A surface built largely from glycine, alanine, serine and threonine gives a binder few large side chains to grip. That is the problem at this site on a DUF3060 domain-containing protein from Pseudomonadaceae, where strands and loops mix small residues with scattered hydrophobic groups and several carboxylates. A binder has to fit closely against the backbone while accommodating those charges.

Target sequence: MPKFPLAGALLALTLAPLAQAEPVSIDGVGLTRDVPCQGQDVAITGSANHIRLTGTCGAVTVYGSEHQVSLEQGGALSVSGIQNQVTAGRVERLEVDTAKNRVQAALEGRAPNHAQLAVSGADHNLELVFKGPAVVNLSGADNQLRWSGSEPLMTVQGVDNRIERQP

Starting binder, an 85-residue helical minibinder: DDDDDLEEIFEIFRMMFREAADENPDNPREGMKELHKAFKGMQRQIEEDRDEFSDEELKKLYKTLIEEFAEFHDEFERLMAKMQQ

The two are predicted to dock like this:
């Protein structure tokens, strides 16, 4: 019998939780907001909101119309709706759908995962830099993708989509 | 005949967006998310049936889908603005 059994393994201190803060929801029309991210997810809904996200966000979703959104870094960025304008310094995944969205971003996967781009809908204008391996799935009508950096694996469907490599 | 087929599809678009909007009639945040989900579902169907449409018809389908989406989105935008007062 060991003589030291009773010293306190009593602390049920759990491993520190993941460093995720509470999600941020911005719901409105014509709001202006600055959000310093420290890993939290951000959801923007409505129309004509002007949102500046600094730091490193988790998943960022933009739902609605005529939003102007900037973010420095994030995991996944989803832009849904009409005539949104979004710039992102670096994200791991980008999804753009519905119509007439303008997005400028750098895409960089997190090894061993490739960066991902999914485009659907119509009349989007995307200017992207691929910083490493990436997979692109583009469908819809009259979309324009201008890209530079690493050449992605592309699947293109639909009609009158234009894809142009930049120097 | 082709016009009749497209008209039936356009009516389906309106019905699907109406159904999505009615899921959360007083919650603009969730309503807009449901409209987006409906749009993605209908676009996937269009692309799965791509071979049944000419290029011109495909463009008309996307144009109408976007116009119908915008009408329902405008309804939620107005509700959201009213709630902000």
């Amino acid at each position: 019998m060991p003589k030291f059994p009773l010293a306190g393994a009593l602390l049920a201190l759990t491993l520190a939780p993941l460093a995720q803060a509470e999600p941020v929801s911005i719901d409105g029309v014509g709001l202006t907001r600055d959000v310093p991210c420290q890993g939290q997810d951000v959801a923007i809904t409505g129309s004509a909101n002007h949102i500046r996200l600094t730091g490193t966000c988790g998943a960022v979703t933009v739902y609605g119309s005529e939003h102007q959104v900037s973010l420095e870094q994030g995991g996944a960025l989803s832009v849904s709706g009409i005539q949104n304008q979004v710039t992102a310094g670096r994200v791991e995944r980008l999804e753009v759908d519905t119509a007439k969205n303008r997005v400028q971003a750098a895409l960089e996967g997190r090894a061993p995962n490739h960066a991902q781009l999914a485009v659907s809908g119509a009349d989007h204008n995307l200017e992207l830099v691929f910083k490493g391996p990436a997979v692109v799935n583009l469908s819809g009508a009259d979309n324009q993708l201008r890209w530079s950096g690493s050449e992605p694996l592309m699947t293109v469907q639909g009609v009158d989509n234009r894809i142009e490599r930049q120097p | 005949d082709d016009d009749d087929d497209l008209e039936e599809i356009f009516e389906i678009f309106r019905m699907m967006f109406r159904e999505a909007a009615d899921e959360n009639p007083d919650n603009p945040r969730e309503g807009m998310k449901e409209l987006h989900k409906a749009f993605k579902g209908m676009q996937r169907q269009i692309e799965e049936d791509r071979d049944e449409f000419s290029d011109e018809e495909l463009k008309k389908l996307y144009k109408t889908l976007i116009e119908e989406f915008a009408e329902f989105h405008d309804e939620f935008e107005r509700l959201m603005a009213k709630m902000q007062q």

The binder meets the site with helices 2 and 3. All structures and outcomes here come from computation, and none has been checked by experiment. Each mutant is made from, and compared with, the best design so far, called the parent.

## Mutant 1: H36I+E47N

H36I+E47N, both in helix 2, is predicted to boost binding. The binder's His36 lies against the target's Tyr63, Ser80 and Asp97, hydrogen bonding to the last two. Ile36 gives up those bonds but keeps nonpolar contact with target Tyr63 and Ser80, and binder Lys40 gains a salt bridge to Asp97. Binder Glu47 rests on target Ser139, whereas Asn47 only grazes Ser139 and Gln157, and binder Met80 loses target Thr45.

A hydrophobic group beside the tyrosine may help, as may one less negative charge near an acidic surface, but the effects cannot be separated. Both substitutions are carried forward.

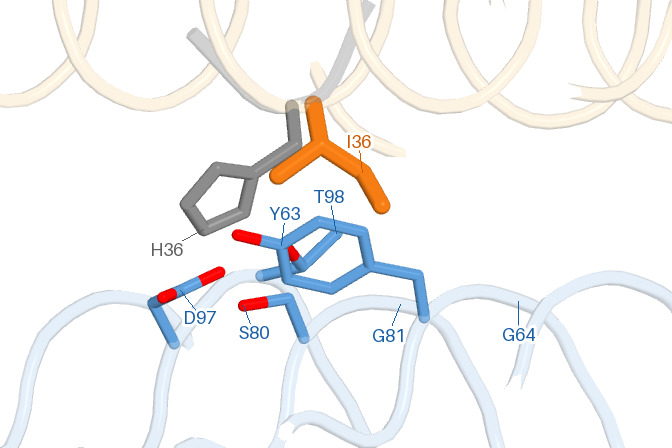
H36I near target Tyr63, Ser80 and Asp97, with the old side chain gray, the new one orange and target residues blue. Only one of the repeated predictions is pictured each time, with dashes for its possible hydrogen bonds; the text goes by what most predictions agree on, which may be fewer bonds.

## Mutant 2: Y62W

With Y62W, in helix 3, the binder is predicted to bind worse. Its Tyr62 covers the target's Gly121, Ala122, Gly140 and Ala141, loop residues small enough to let a ring approach the backbone. Trp62 misses Ala122, and binder Gln43 loses its hydrogen bond to target Ser139. The larger indole probably fits this patch less neatly, and the parent stays.

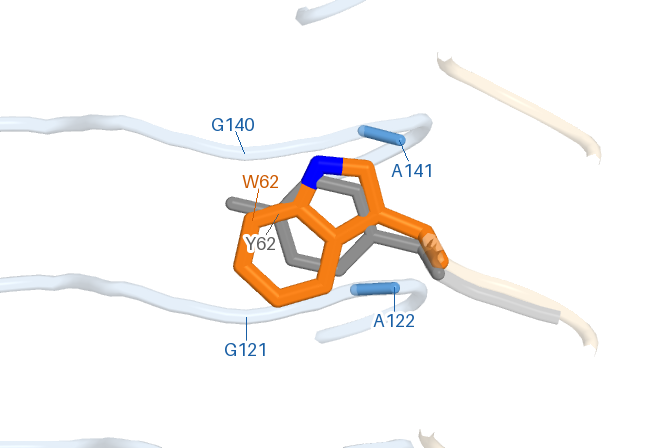
Y62W with target Gly121, Ala122, Gly140 and Ala141.

## Mutant 3: Q43E+L58Y+F69L

The combination Q43E+L58Y+F69L is predicted to diminish binding. In helix 2, binder Glu43 trades the glutamine's contacts with target Ser120 and Ser139 for a hydrogen bond to the Gly121 backbone. In helix 3, Tyr58 touches target Gly158 and Val159, just as leucine does. Binder Phe69 spans target Gly81, Ile82 and Thr98, but Leu69 reaches only Ile82.

The binder also shifts, its Met32 leaving target Thr45 and Gly46 as nearby contacts rearrange. Reduced coverage at position 69 is a plausible cause, though it is not isolated. None of these substitutions is kept.

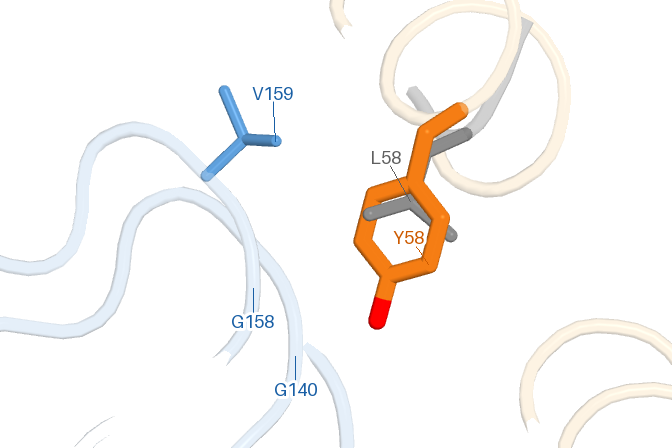
L58Y beside target Gly140, Gly158 and Val159.

## Mutant 4: D55N+L58Y+K59N

D55N+L58Y+K59N, all near the start of helix 3, is predicted to bind far worse, with no reliable placement on the target. In the parent, all three binder residues touch target Val159, Leu58 also meets Gly158, and Lys59 forms salt bridges with target Asp142 and Asp160. Short, neutral asparagine cannot replace that charge pairing. This may explain the loss, but the other substitutions could contribute. The parent is unchanged.

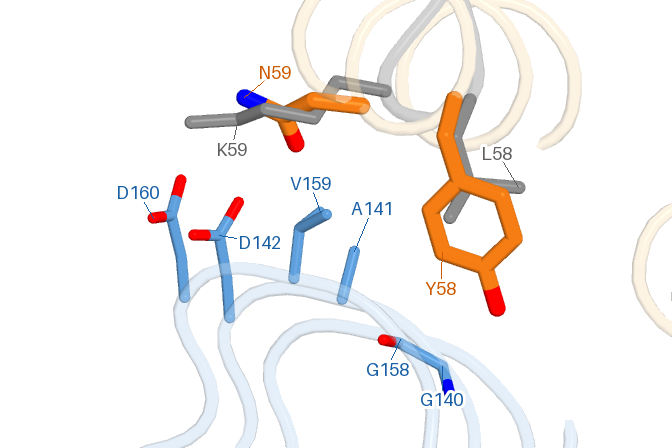
K59N and L58Y near target Asp142, Gly158, Val159 and Asp160.

## Mutant 5: Y62R

Y62R is predicted to diminish binding sharply, and the modelled complex becomes too uncertain to assign contacts. A flexible, charged chain replaces the binder's ring over target Gly121, Ala122, Gly140 and Ala141, none of which offers a countercharge. Taken with the tryptophan result, this suggests that the patch favors a ring of about tyrosine's size. Tyr62 stays.

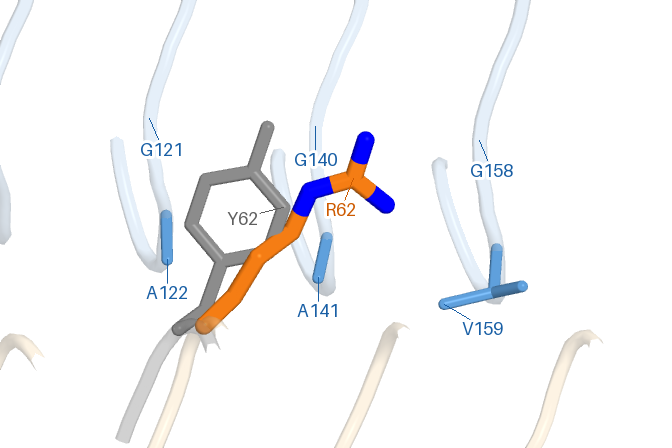
Y62R among target Gly121, Ala122, Gly140 and Ala141.

## Mutant 6: F69P

The F69P mutant is predicted to bind much worse and has no dependable docked position. Proline removes the binder's aromatic cover over target Gly81, Ile82 and Thr98. It also lacks the backbone NH needed for regular hydrogen bonding in the middle of helix 3. Either lost contact or a distorted helix could be responsible, and Phe69 is retained.

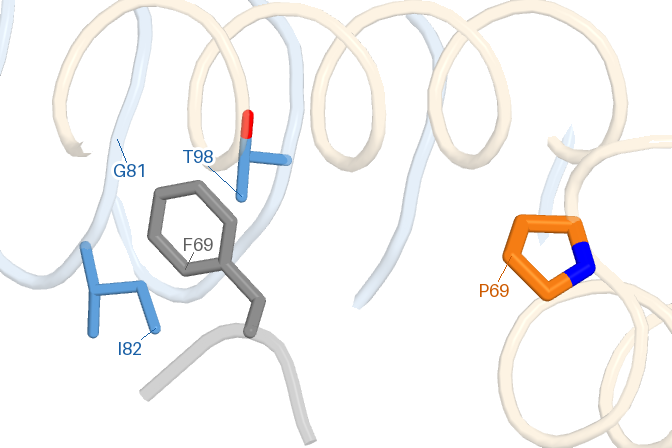
F69P, laid onto the parent's pose, with target Gly81, Ile82 and Thr98.

## Mutant 7: K33I

For K33I, in helix 2, the prediction is better binding. Both lysine and isoleucine lie against the target's Tyr63, and the only other difference is that binder Met80 loses target Asp27, so the contacts alone do not explain the gain. Lys33 has no salt bridge to forfeit, and a compact hydrophobic group may suit the ring better, especially one turn from binder Ile36. This mutant becomes the parent.

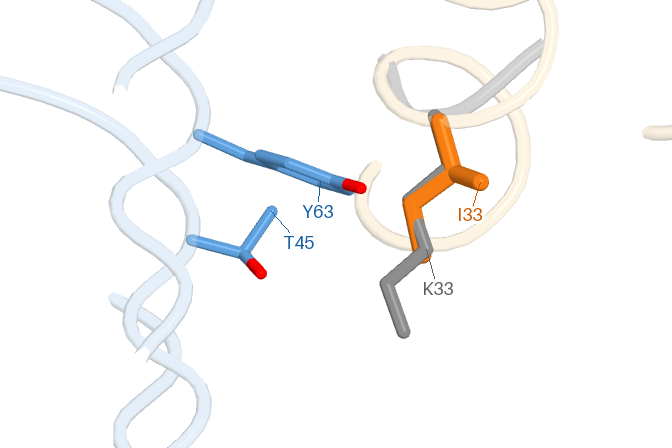
K33I beside target Thr45 and Tyr63.

## Mutant 8: D55P+Y62F+E77N

Together, the helix 3 substitutions D55P+Y62F+E77N are predicted to diminish binding greatly. Binder Pro55 keeps only a glancing version of the aspartate's contact with target Val159. Phe62, lacking the tyrosine hydroxyl, retains target Gly140 and Ala141 but loses Gly121 and Ala122. Asn77 hydrogen bonds to target Ser65, whereas Glu77 bonds to Ser47.

Binder Leu58 and Phe69 also lose target Gly158 and Gly81, respectively. The fit seems to loosen along the helix, with no single substitution clearly at fault. All three are dropped.

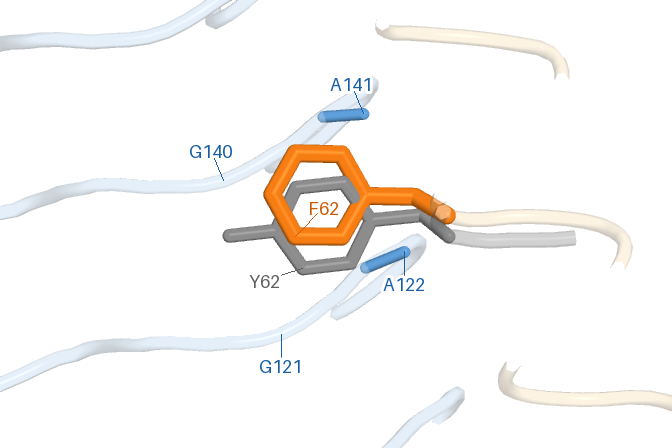
Y62F with target Gly121, Ala122, Gly140 and Ala141.

## Mutant 9: D55K+E77N

D55K+E77N is predicted to bind worse. Binder Lys55 keeps the contact with target Val159 but forms no salt bridge here. Asn77 hydrogen bonds to target Ser65 as well as Ser47, and binder Arg50 reaches target Gln157. Against these gains, binder Gln43 loses its bond to target Ser139, while Leu58 and Phe69 again slip off their target glycines. The new contacts apparently do not make up for these losses, and the parent stands.

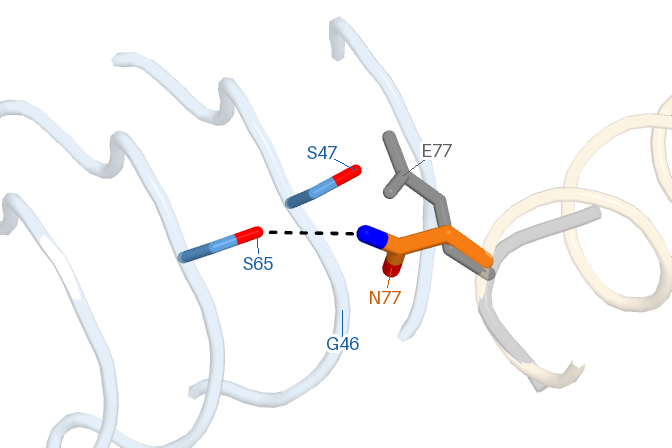
E77N near target Gly46, Ser47 and Ser65.

## Mutant 10: Q43D+N47M+D55K

Q43D+N47M+D55K is predicted to bind better. Binder Gln43 hydrogen bonds to target Ser120 and Ser139 in the parent, while Asp43 bonds to Ser120 and the Gly121 backbone. Binder Met47 replaces the asparagine's hydrogen bond to Ser139 with a broader contact across target Ser139, Gln157 and Gly158. This time binder Lys55 forms a salt bridge with target Asp160 while still touching Val159.

Elsewhere, binder Arg50 meets target Gln157, Leu58 loses target Gly158, and the hydrogen bond to target Ser47 passes from binder Glu77 to His73. Wider coverage and better charge pairing are reasonable explanations, but no substitution can be credited alone. All three enter the new parent.

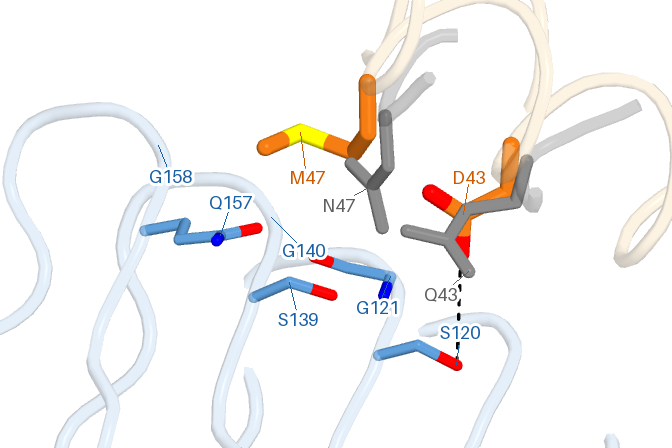
Q43D and N47M with target Ser120, Gly121, Ser139, Gln157 and Gly158.

## Mutant 11: E77N

On its own, E77N is predicted to diminish binding. The binder's Asn77 leaves target Ser47, where the glutamate rests, and hydrogen bonds to Ser65. Binder His73 loses its bonds to both serines, and Arg50 loses target Gln157. The asparagine may compete with His73, trading an established network for a less useful bond. It could also have contributed to the losses in mutants 8 and 9. Glu77 stays.

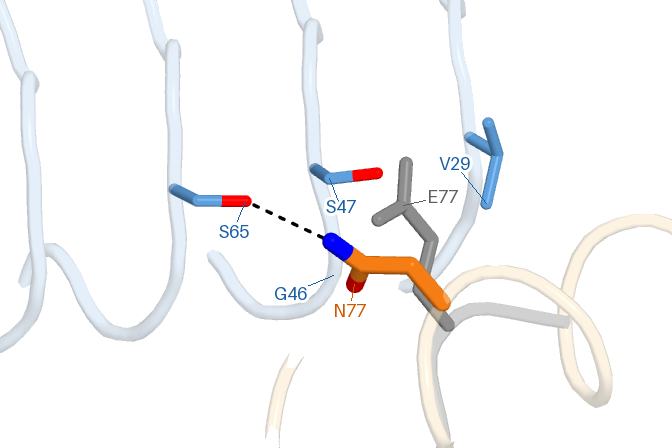
E77N with target Val29, Gly46, Ser47 and Ser65.

## Mutant 12: R29A

R29A, in helix 2, leaves predicted binding about the same. Binder Ala29 still touches target Asp27 and Thr45, although the arginine's salt bridge to Asp27 is gone. That pair sits at the edge of the interface, where water may weaken its contribution. With no clear gain, the parent keeps Arg29.

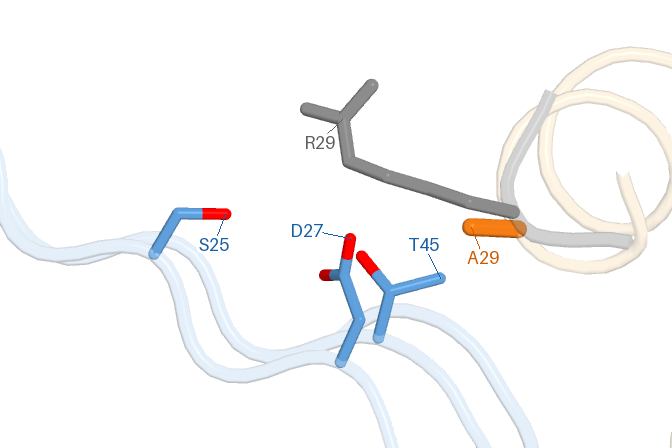
R29A beside target Ser25, Asp27 and Thr45.

## Mutant 13: E52N

Little change in binding is predicted for E52N. Neither side chain, at the end of the binder's helix 2, makes lasting contact with the target. Binder Asp43 loses its hydrogen bond to target Ser120 at no evident cost, suggesting that this bond is dispensable. The substitution is not adopted.

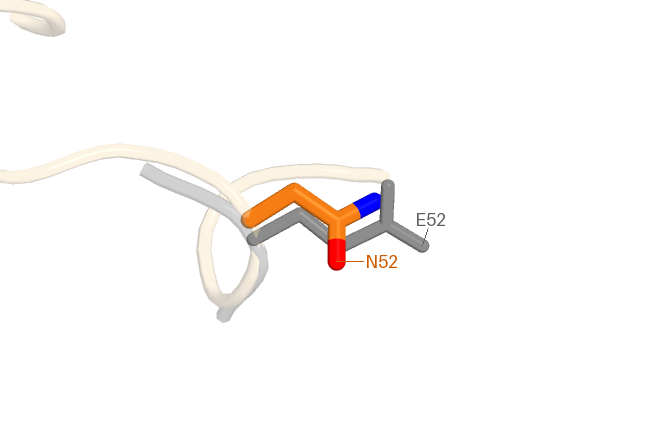
E52N, with no target residue close enough to draw.

## Mutant 14: K37N

K37N is predicted to bind about as well as the parent. Although binder position 37 is next to Ile36 in helix 2, neither lysine nor asparagine engages the target steadily. The lost charge has no partner there, which probably explains the indifference. The parent is retained.

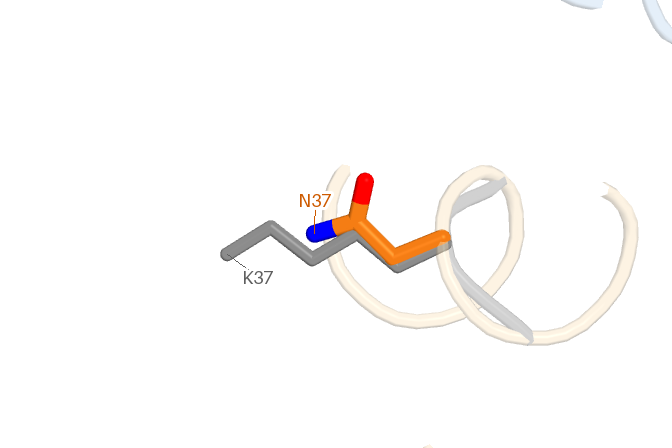
K37N, with no target residue near enough to show.

## Mutant 15: D3E+K82E

With D3E+K82E, predicted binding is essentially unchanged. Binder positions 3, in helix 1, and 82, near the end of helix 3, stay clear of the target before and after, so the added negative charge probably remains in solvent. Binder Arg50 loses target Gln157 without apparent penalty. Neither substitution is carried forward.

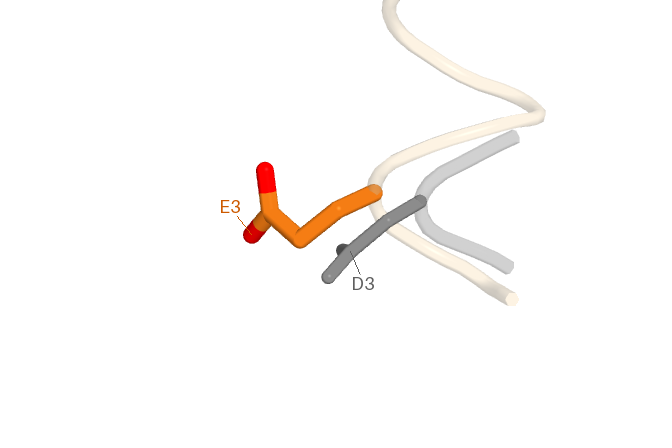
D3E, with no target residue within drawing range.

## Mutant 16: A70E+M83Q

A70E+M83Q, in helix 3, is predicted neither to boost nor to diminish binding appreciably. Binder Ala70 only brushes target Ile82, whereas Glu70 lies against it and forms a salt bridge with target Lys100. Binder Met47 adds target Gly140, and position 83 has no persistent contact as either residue. The cost of desolvating and ordering the glutamate may offset its new interactions. The parent stays.

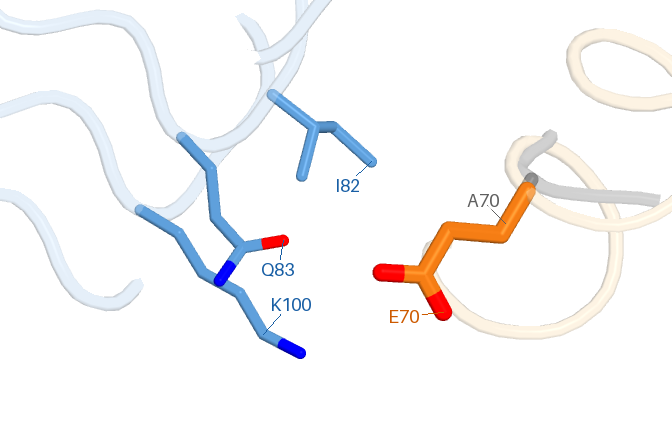
A70E near target Ile82, Gln83 and Lys100.

## The resulting design

The best design overall is mutant 10, which differs from the start by K33I+H36I+Q43D+E47M+D55K. It is predicted to bind far better than the starting binder, and its interface is modelled with confidence.

Final sequence: DDDDDLEEIFEIFRMMFREAADENPDNPREGMIELIKAFKGMDRQIMEDRDEFSKEELKKLYKTLIEEFAEFHDEFERLMAKMQQ

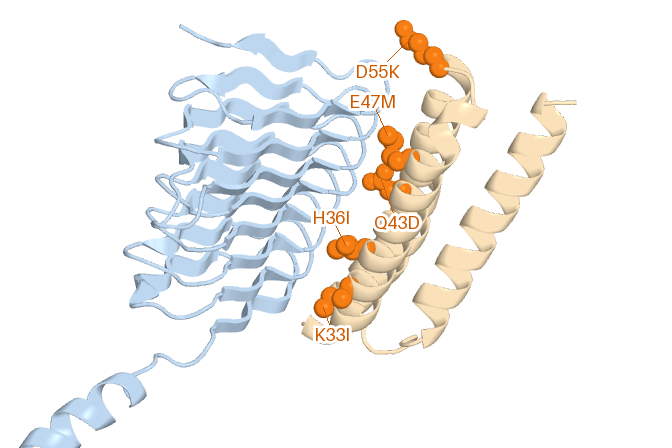
The whole final complex, with the target pale blue, the binder pale orange and side chains that differ from the start as orange spheres.

## What this target wants

The predictions favor close coverage of the small loop residues by the binder's helix 3. Keep Tyr62 over target Gly121, Ala122, Gly140 and Ala141, and Phe69 over target Gly81, Ile82 and Thr98. On helix 2, they favor compact hydrophobic side chains against target Tyr63, with direct support for Ile33 and support for Ile36 only as part of a pair. Binder Asp43, accepting a hydrogen bond from the target's Gly121 backbone, and Met47, stretching from target Ser139 to Gly158, are likewise favored only in combination.

The best modelled interface meets the acidic patches with lysine: binder Lys40 pairs with target Glu95 and Asp97, Lys59 with Asp142 and Asp160, and Lys55 with Asp160. None of these pairings is tested alone. Binder His73 and Glu77 are worth preserving beside target Ser47 and Ser65.

The predictions argue against tryptophan or arginine at binder position 62, proline at 69 and asparagine at 77, and more tentatively against phenylalanine at 62, leucine at 69 or removing the charge at 59. Peripheral salt bridges from binder positions 29 and 70 appear to offer little, and positions 3, 37, 52, 82 and 83 tolerate the substitutions tried without a predicted gain.